# Mutating an antibody Fv against ribosomal protein uL29

The surface this antibody covers on uL29, a protein of the bacterial large ribosomal subunit, is mostly helical and rich in positive charge. The target presents Arg29, Lys32, Lys44, Arg47, Arg48 and Arg52, interspersed with nonpolar residues such as Ile25, Leu37, Ile43 and Ala51.

Target sequence: MKPNEVREKSVDELTKMRGEMEEEIFRLRFRKNSGQLKQTANIKKVRRDLARVNTILNQKMAAGKETR

Starting Fv: VH: EVQLVESGGGLVQPGRSLTLSCGASGFTFSDDDMHWVRQAPGKGLEWVSGINHEGDLTGYADSVKGRFIISRDNAKNSLYLHMRSLTAEDTALYYCAKEVSDPLSYSDSLDYWGQGTLVTVSS VL: QSVLTQPPSVSAAPGQKVAISCSGSTSNSKLDAVSWYQQFPGTAPKLLLYDDNERPSGIPDRFSGSKSGTSATLGITGLQTGDEAVYFCSTSEEGKINVLFGGGTKLTVL

Here is the predicted structure of the unmutated complex.
Amino acid sequence: MKPNEVREKSVDELTKMRGEMEEEIFRLRFRKNSGQLKQTANIKKVRRDLARVNTILNQKMAAGKETR
Amino acid sequence: EVQLVESGGGLVQPGRSLTLSCGASGFTFSDDDMHWVRQAPGKGLEWVSGINHEGDLTGYADSVKGRFIISRDNAKNSLYLHMRSLTAEDTALYYCAKEVSDPLSYSDSLDYWGQGTLVTVSS
Amino acid sequence: QSVLTQPPSVSAAPGQKVAISCSGSTSNSKLDAVSWYQQFPGTAPKLLLYDDNERPSGIPDRFSGSKSGTSATLGITGLQTGDEAVYFCSTSEEGKINVLFGGGTKLTVL
């Protein structure tokens, strides 16, 4: 996911995406630890997408606090 | 063979600036996240900064936030650390380190390290 | 988590086993994925384990890791005098780029 695509989303959308990505990482780690994860899976990509969402969400929330 | 070679260290006065460089070879630099880690003489390891392979995500230790800037040039296979407002507490051996390439990894773990470049901040 | 705690030193005889602990800050939240590094004097650190117990190529299986709650452990069996080094744990926070190192544990083999 590109940073510009993330910036176009609302705080509510990003908050929901954060929760969904956290759940996805949990499921992927569980499947890896049980030997069920496919070789094409990419846990690191999901972790970095979560980091983009967190970064942009924090920026948007800080900007909202500093209106006017 | 993966190689990371740091350069740019030296003796500087407090308050001055310095830029460290790390040249990378033996792997596809543009695929891997990179980090700077420092170690003061006789002390433990202190993570300084990290940057993802695309260069759009960065992280900094609290001790260096606002003073240091990490960057990379994937066309030149190079990682940089721009350091401003140096103090004696920044005196350390600075390592360039590569994050593991494993797409199934769920930690920021550093599998290859350079030999380090020494920064000494003293009047 | 702002601090990873390791004992300053441990010791054991050649051929024995040792465990080196790594604990997150006291209050609670689970310790996330842990990595372990070995450092000999005058050299760069070497990655021993990542994601709690994953060994990079070239690391013998007498090095192993475990994690429970807020604590992680590096286990070393069949100790050799060449294992005398400083051992660091590290962790990272999900959803950030960061690394937090423990203070290091000096292993003496005597």

All structures and binding outcomes here come from computation, not measurement. Numbering runs sequentially along each chain, and binder residues are labelled heavy or light.

## Trial 1: heavy Y106W

Heavy Tyr106, in CDR-H3, packs against target Arg29, Lys32 and Ile43. The Y106W variant is predicted to lose affinity.

Tryptophan keeps those contacts, reaches target Ile25 and Leu28, and adds a backbone hydrogen bond to Arg47. However, target Lys32 loses its packing with heavy Leu104 and its salt bridge with light Glu54. The larger ring may crowd this charged patch.

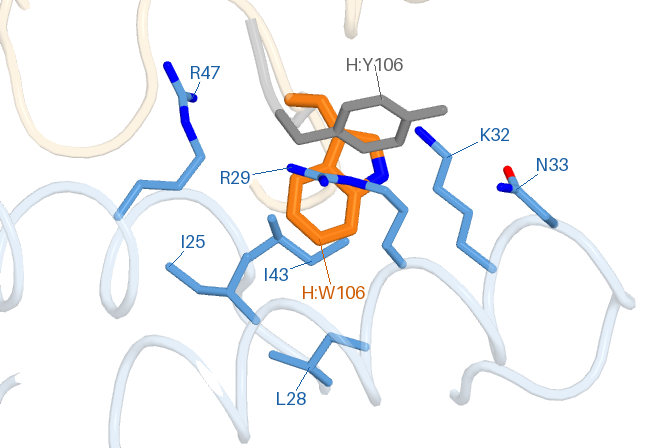
Heavy Y106W near target Arg29, Lys32 and Ile43, with the old side chain gray, the new one orange and target residues blue. Throughout, dashed lines are the polar contacts of just the one model drawn; the discussion ignores those that don't recur across predictions.

## Trial 2: heavy L57E

Heavy Leu57, in CDR-H2, rests on target Arg48, Ala51 and Arg52. If the binder takes on L57E, its engagement will likely be severely impaired.

No reliable pose emerges, so there are no new contacts to interpret. Despite the nearby arginines, this spot may need nonpolar packing against alanine and the arginines' hydrocarbon stems.

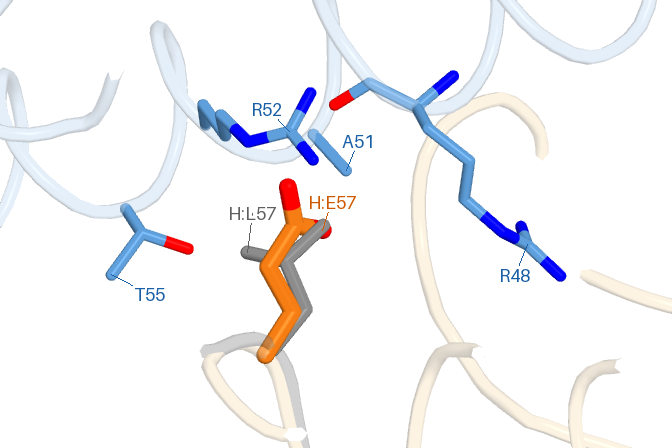
Heavy L57E, overlaid on the earlier design's pose, beside target Arg48, Ala51 and Arg52.

## Trial 3: heavy L104V

Heavy Leu104, in CDR-H3, touches target Lys32, Leu37 and Ala41, and makes a backbone hydrogen bond to Lys32. Judged against the best design so far, L104V confers essentially no change in predicted binding.

Valine retains all of this and also meets target Ile43, so a smaller aliphatic side chain seems sufficient. Leucine stays.

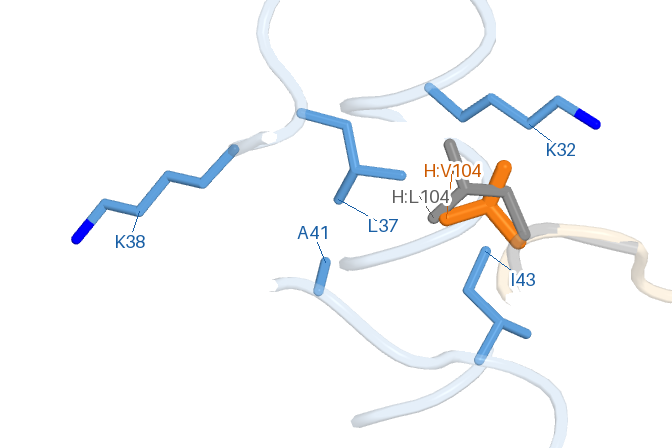
Heavy L104V among target Lys32, Leu37, Ala41 and Ile43.

## Trial 4: heavy L57F

Phenylalanine replaces heavy Leu57 where it lies against target Arg48, Ala51 and Arg52. In this variant, the modelled hold on the target is much weaker.

The ring contacts target Ala51 and Thr55 but neither arginine. Target Arg48 gives up its salt bridges with heavy Glu99 and Asp108, meeting heavy Asp31 and His53 instead. That rearrangement looks like a poor trade.

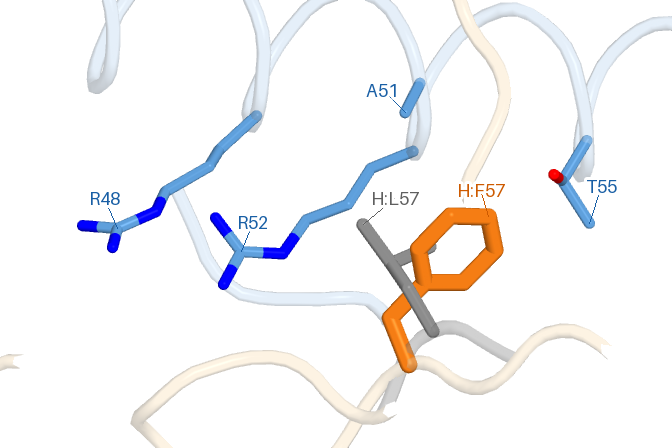
Heavy L57F with target Arg48, Ala51, Arg52 and Thr55.

## Trial 5: heavy L104F

This mutation puts a ring in place of heavy Leu104, which nestles against target Lys32, Leu37 and Ala41. The computed result is weaker binding.

Phenylalanine holds on to target Lys32 but loses Leu37 and Ala41, while heavy Pro103 stops packing against target Asn42. Since valine fits, the site probably prefers compact aliphatic groups.

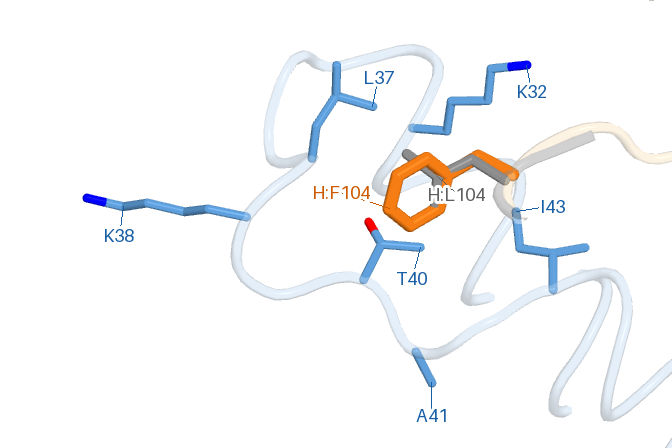
Heavy L104F near target Lys32, Leu37 and Ala41.

## Trial 6: light E94V

Light Glu94, in CDR-L3, leans on target Ile25. E94V likely makes the Fv a tighter binder than the best design so far.

Valine packs against the same isoleucine, plausibly a better match than a carboxylate with no salt bridge to the target. The gain comes despite losing the backbone hydrogen bond from heavy Val100 to target Lys44. E94V is carried forward.

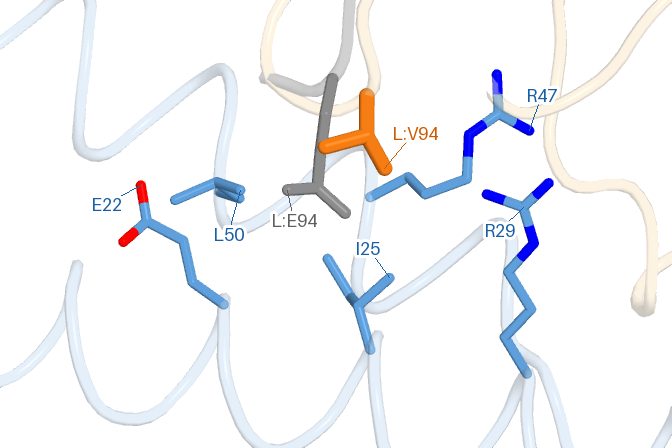
Light E94V beside target Ile25, with Glu22 and Arg29 also drawn.

## Trial 7: heavy D108G

Heavy Asp108, in CDR-H3, forms salt bridges with target Arg47 and Arg48. The D108G variant is expected to lose affinity.

Glycine only grazes target Arg47. Heavy Asp33 and Glu99 also lose their bridges to target Lys44, and Arg48 trades heavy Leu57 for heavy Asp31 and His53. The aspartate appears to help organize the whole charged cluster.

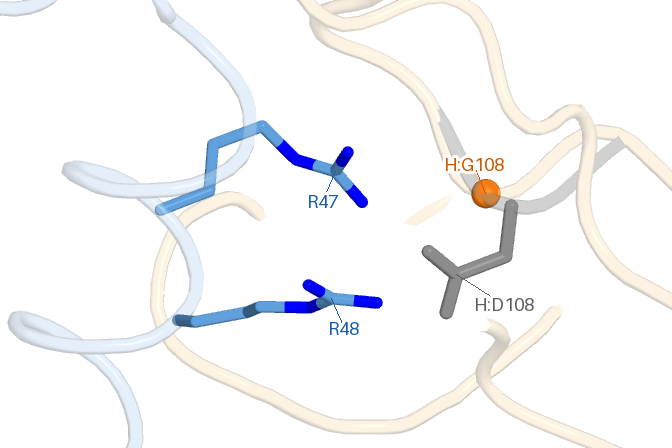
Heavy D108G next to target Arg47 and Arg48.

## Trial 8: heavy L57Y

Tyrosine takes the place of heavy Leu57 on target Arg48, Ala51 and Arg52. With L57Y, engagement will likely be impaired.

Only the target Ala51 contact survives at this position. Heavy Glu99 switches from target Arg48 to Arg47, heavy Asp108 loses Arg48, and heavy Asp33 loses Lys44. As with phenylalanine, the ring seems to unsettle the surrounding salt bridges.

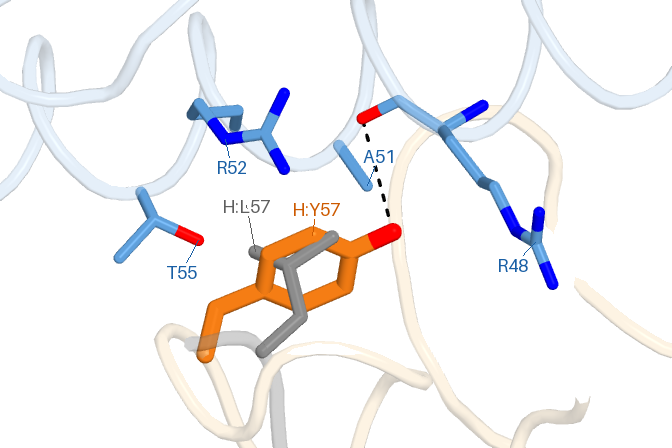
Heavy L57Y near target Arg48, Ala51 and Arg52.

## Trial 9: heavy Y106E

In the best design so far, heavy Tyr106 contacts target Arg29, Lys32 and Ile43 and hydrogen-bonds to Asn33. Against that design, Y106E confers improved predicted binding.

Glutamate forms salt bridges with target Arg29 and Lys32, still packs against Arg29, and gains a backbone hydrogen bond to Arg47. Light Glu54 loses its bridge to target Lys32. Tryptophan made the same backbone bond and cost the same bridge, so direct charge pairing is the likely difference. Y106E is kept alongside light E94V.

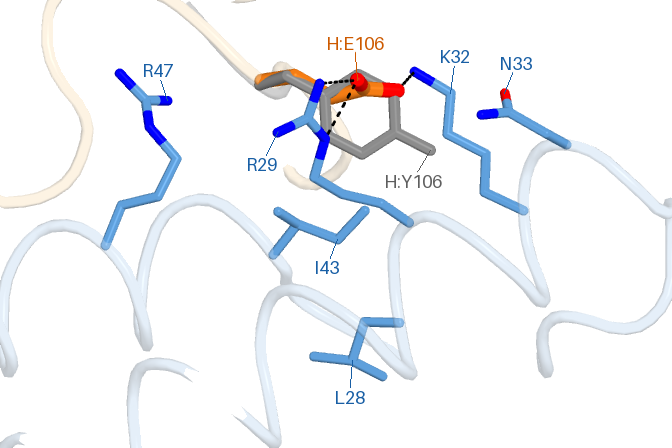
Heavy Y106E with target Arg29, Lys32, Asn33 and Arg47.

## Trial 10: light I97W

Light Ile97, in CDR-L3, sits against target Arg48. In the I97W variant, the predicted hold on the target is weaker.

Tryptophan still touches that arginine, and heavy Val100 regains its bond to target Lys44. But heavy Glu54 loses its salt bridge with target Arg52, and heavy Leu57 leaves Ala51. The added bulk may nudge CDR-H2 out of position.

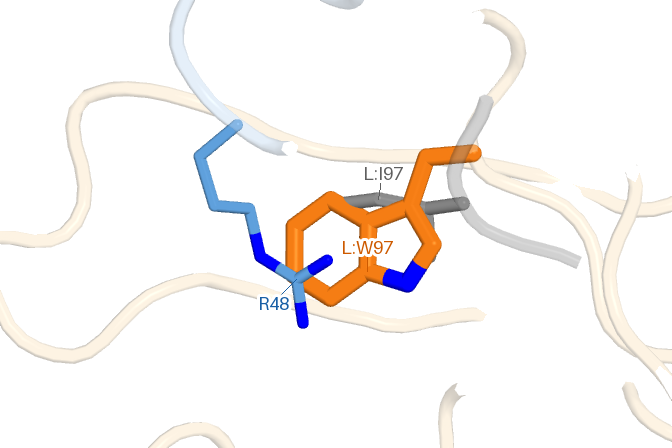
Light I97W beside target Arg48.

## Trial 11: heavy D33A

Heavy Asp33, in CDR-H1, now pairs with target Lys44 and Arg48. The computation for D33A gives far weaker binding.

Alanine makes no lasting target contact. Also gone are heavy Glu99's bridge to target Lys44, heavy Ser105's side-chain hydrogen bond to Arg47 and light Ile97's packing against Arg48. Contacts gained by heavy Val100 and Glu106 do not compensate, suggesting that this aspartate anchors the network.

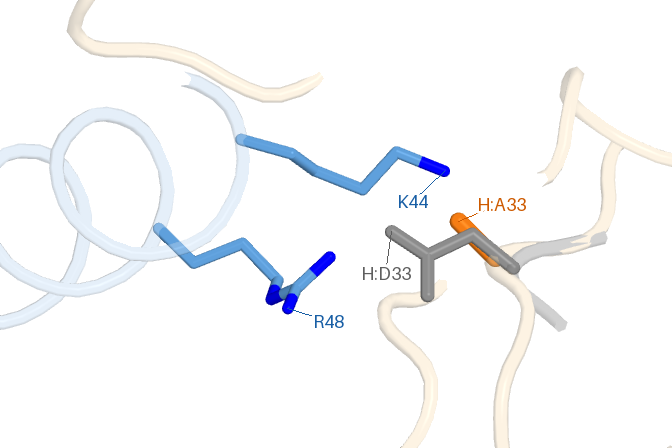
Heavy D33A facing target Lys44 and Arg48.

## Trial 12: heavy E54Q

Heavy Glu54, in CDR-H2, makes a salt bridge with target Arg52. E54Q likely leaves the Fv neither tighter nor looser than the best design so far.

Glutamine hydrogen-bonds to the same arginine. The charge may be dispensable because heavy Asp56 also pairs with target Arg52. Glutamate stays.

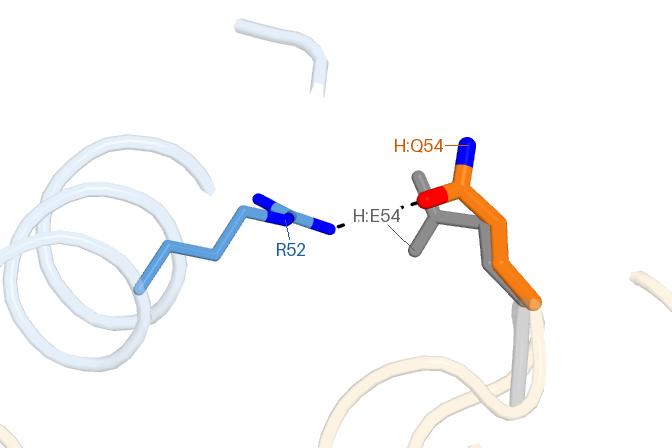
Heavy E54Q next to target Arg52.

## Trial 13: heavy S107Q

Heavy Ser107, in CDR-H3, only brushes target Arg47. The S107Q variant is predicted to keep about the same affinity.

Glutamine's contact is just as marginal, so the extra length apparently finds nothing useful. The mutation is not adopted.

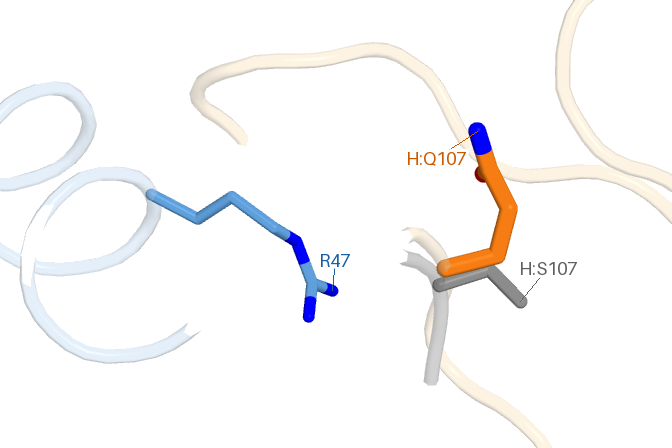
Heavy S107Q near target Arg47.

## Trial 14: heavy L57F

L57F is now tried on light E94V + heavy Y106E, where heavy Leu57 still covers target Arg48, Ala51 and Arg52. Engagement will likely be impaired, though less sharply than in trial 4.

Phenylalanine keeps target Ala51 and Arg52, and heavy Val100 recovers its bond to Lys44. The salt bridges survive this time, perhaps softening the penalty. Every modelled ring at heavy position 57 loses the packing against target Arg48, which suggests that leucine's shape matters.

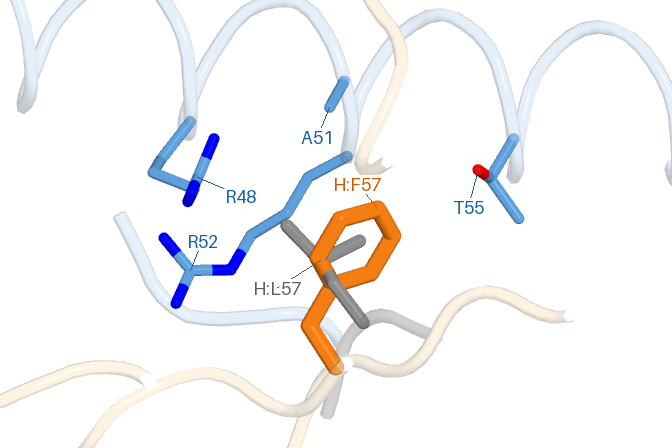
Heavy L57F with target Arg48, Ala51 and Arg52.

## Trial 15: heavy P103Y

Heavy Pro103, in CDR-H3, touches target Asn42 and makes backbone-to-backbone hydrogen bonds with Ile43 and Lys44. Compared with the best design so far, P103Y confers no appreciable change in predicted binding.

Tyrosine preserves these interactions and adds packing against target Ala41. The main chain probably does most of the work here, and proline is retained.

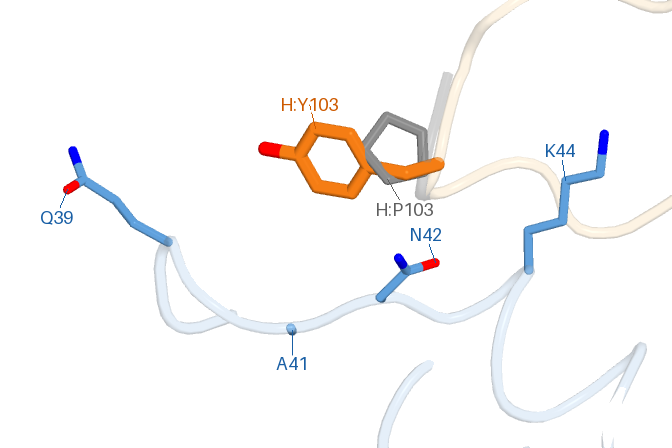
Heavy P103Y beside target Ala41, Asn42 and Lys44.

## The final design

The best design overall is light E94V + heavy Y106E. It is predicted to bind better than the starting Fv, with a confidently modelled interface.

Final Fv: VH: EVQLVESGGGLVQPGRSLTLSCGASGFTFSDDDMHWVRQAPGKGLEWVSGINHEGDLTGYADSVKGRFIISRDNAKNSLYLHMRSLTAEDTALYYCAKEVSDPLSESDSLDYWGQGTLVTVSS VL: QSVLTQPPSVSAAPGQKVAISCSGSTSNSKLDAVSWYQQFPGTAPKLLLYDDNERPSGIPDRFSGSKSGTSATLGITGLQTGDEAVYFCSTSEVGKINVLFGGGTKLTVL

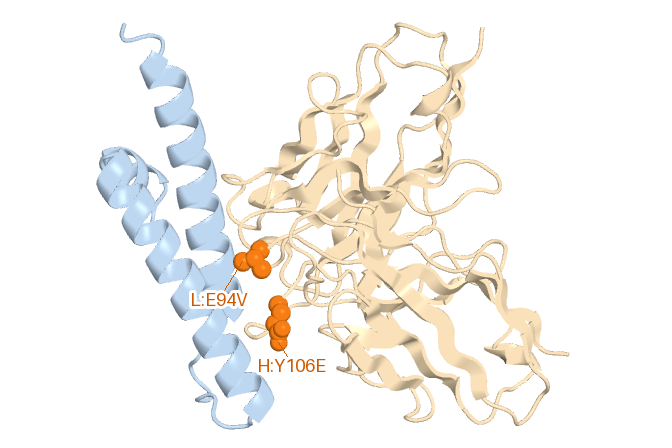
The whole final complex, with the target pale blue, the binder pale orange and the side chains that differ from the start as orange spheres.

## What this target wants from a binder

The predictions favor acidic side chains where they pair directly with the target's basic residues. Heavy Asp33, Glu99 and Asp108 engage the cluster of target Lys44, Arg47 and Arg48, while heavy Glu106 bridges target Arg29 and Lys32.

They also favor modest aliphatic side chains at the packing sites: leucine at heavy 57, leucine or valine at heavy 104, valine at light 94 and isoleucine at light 97. Heavy 54 and 107 each tolerate glutamine, and heavy 103 tolerates tyrosine with its backbone bonds intact.

The predictions argue against removing heavy Asp33 or Asp108, putting glutamate at heavy 57, placing aromatic rings at heavy 57 or 104, and using tryptophan at heavy 106 or light 97.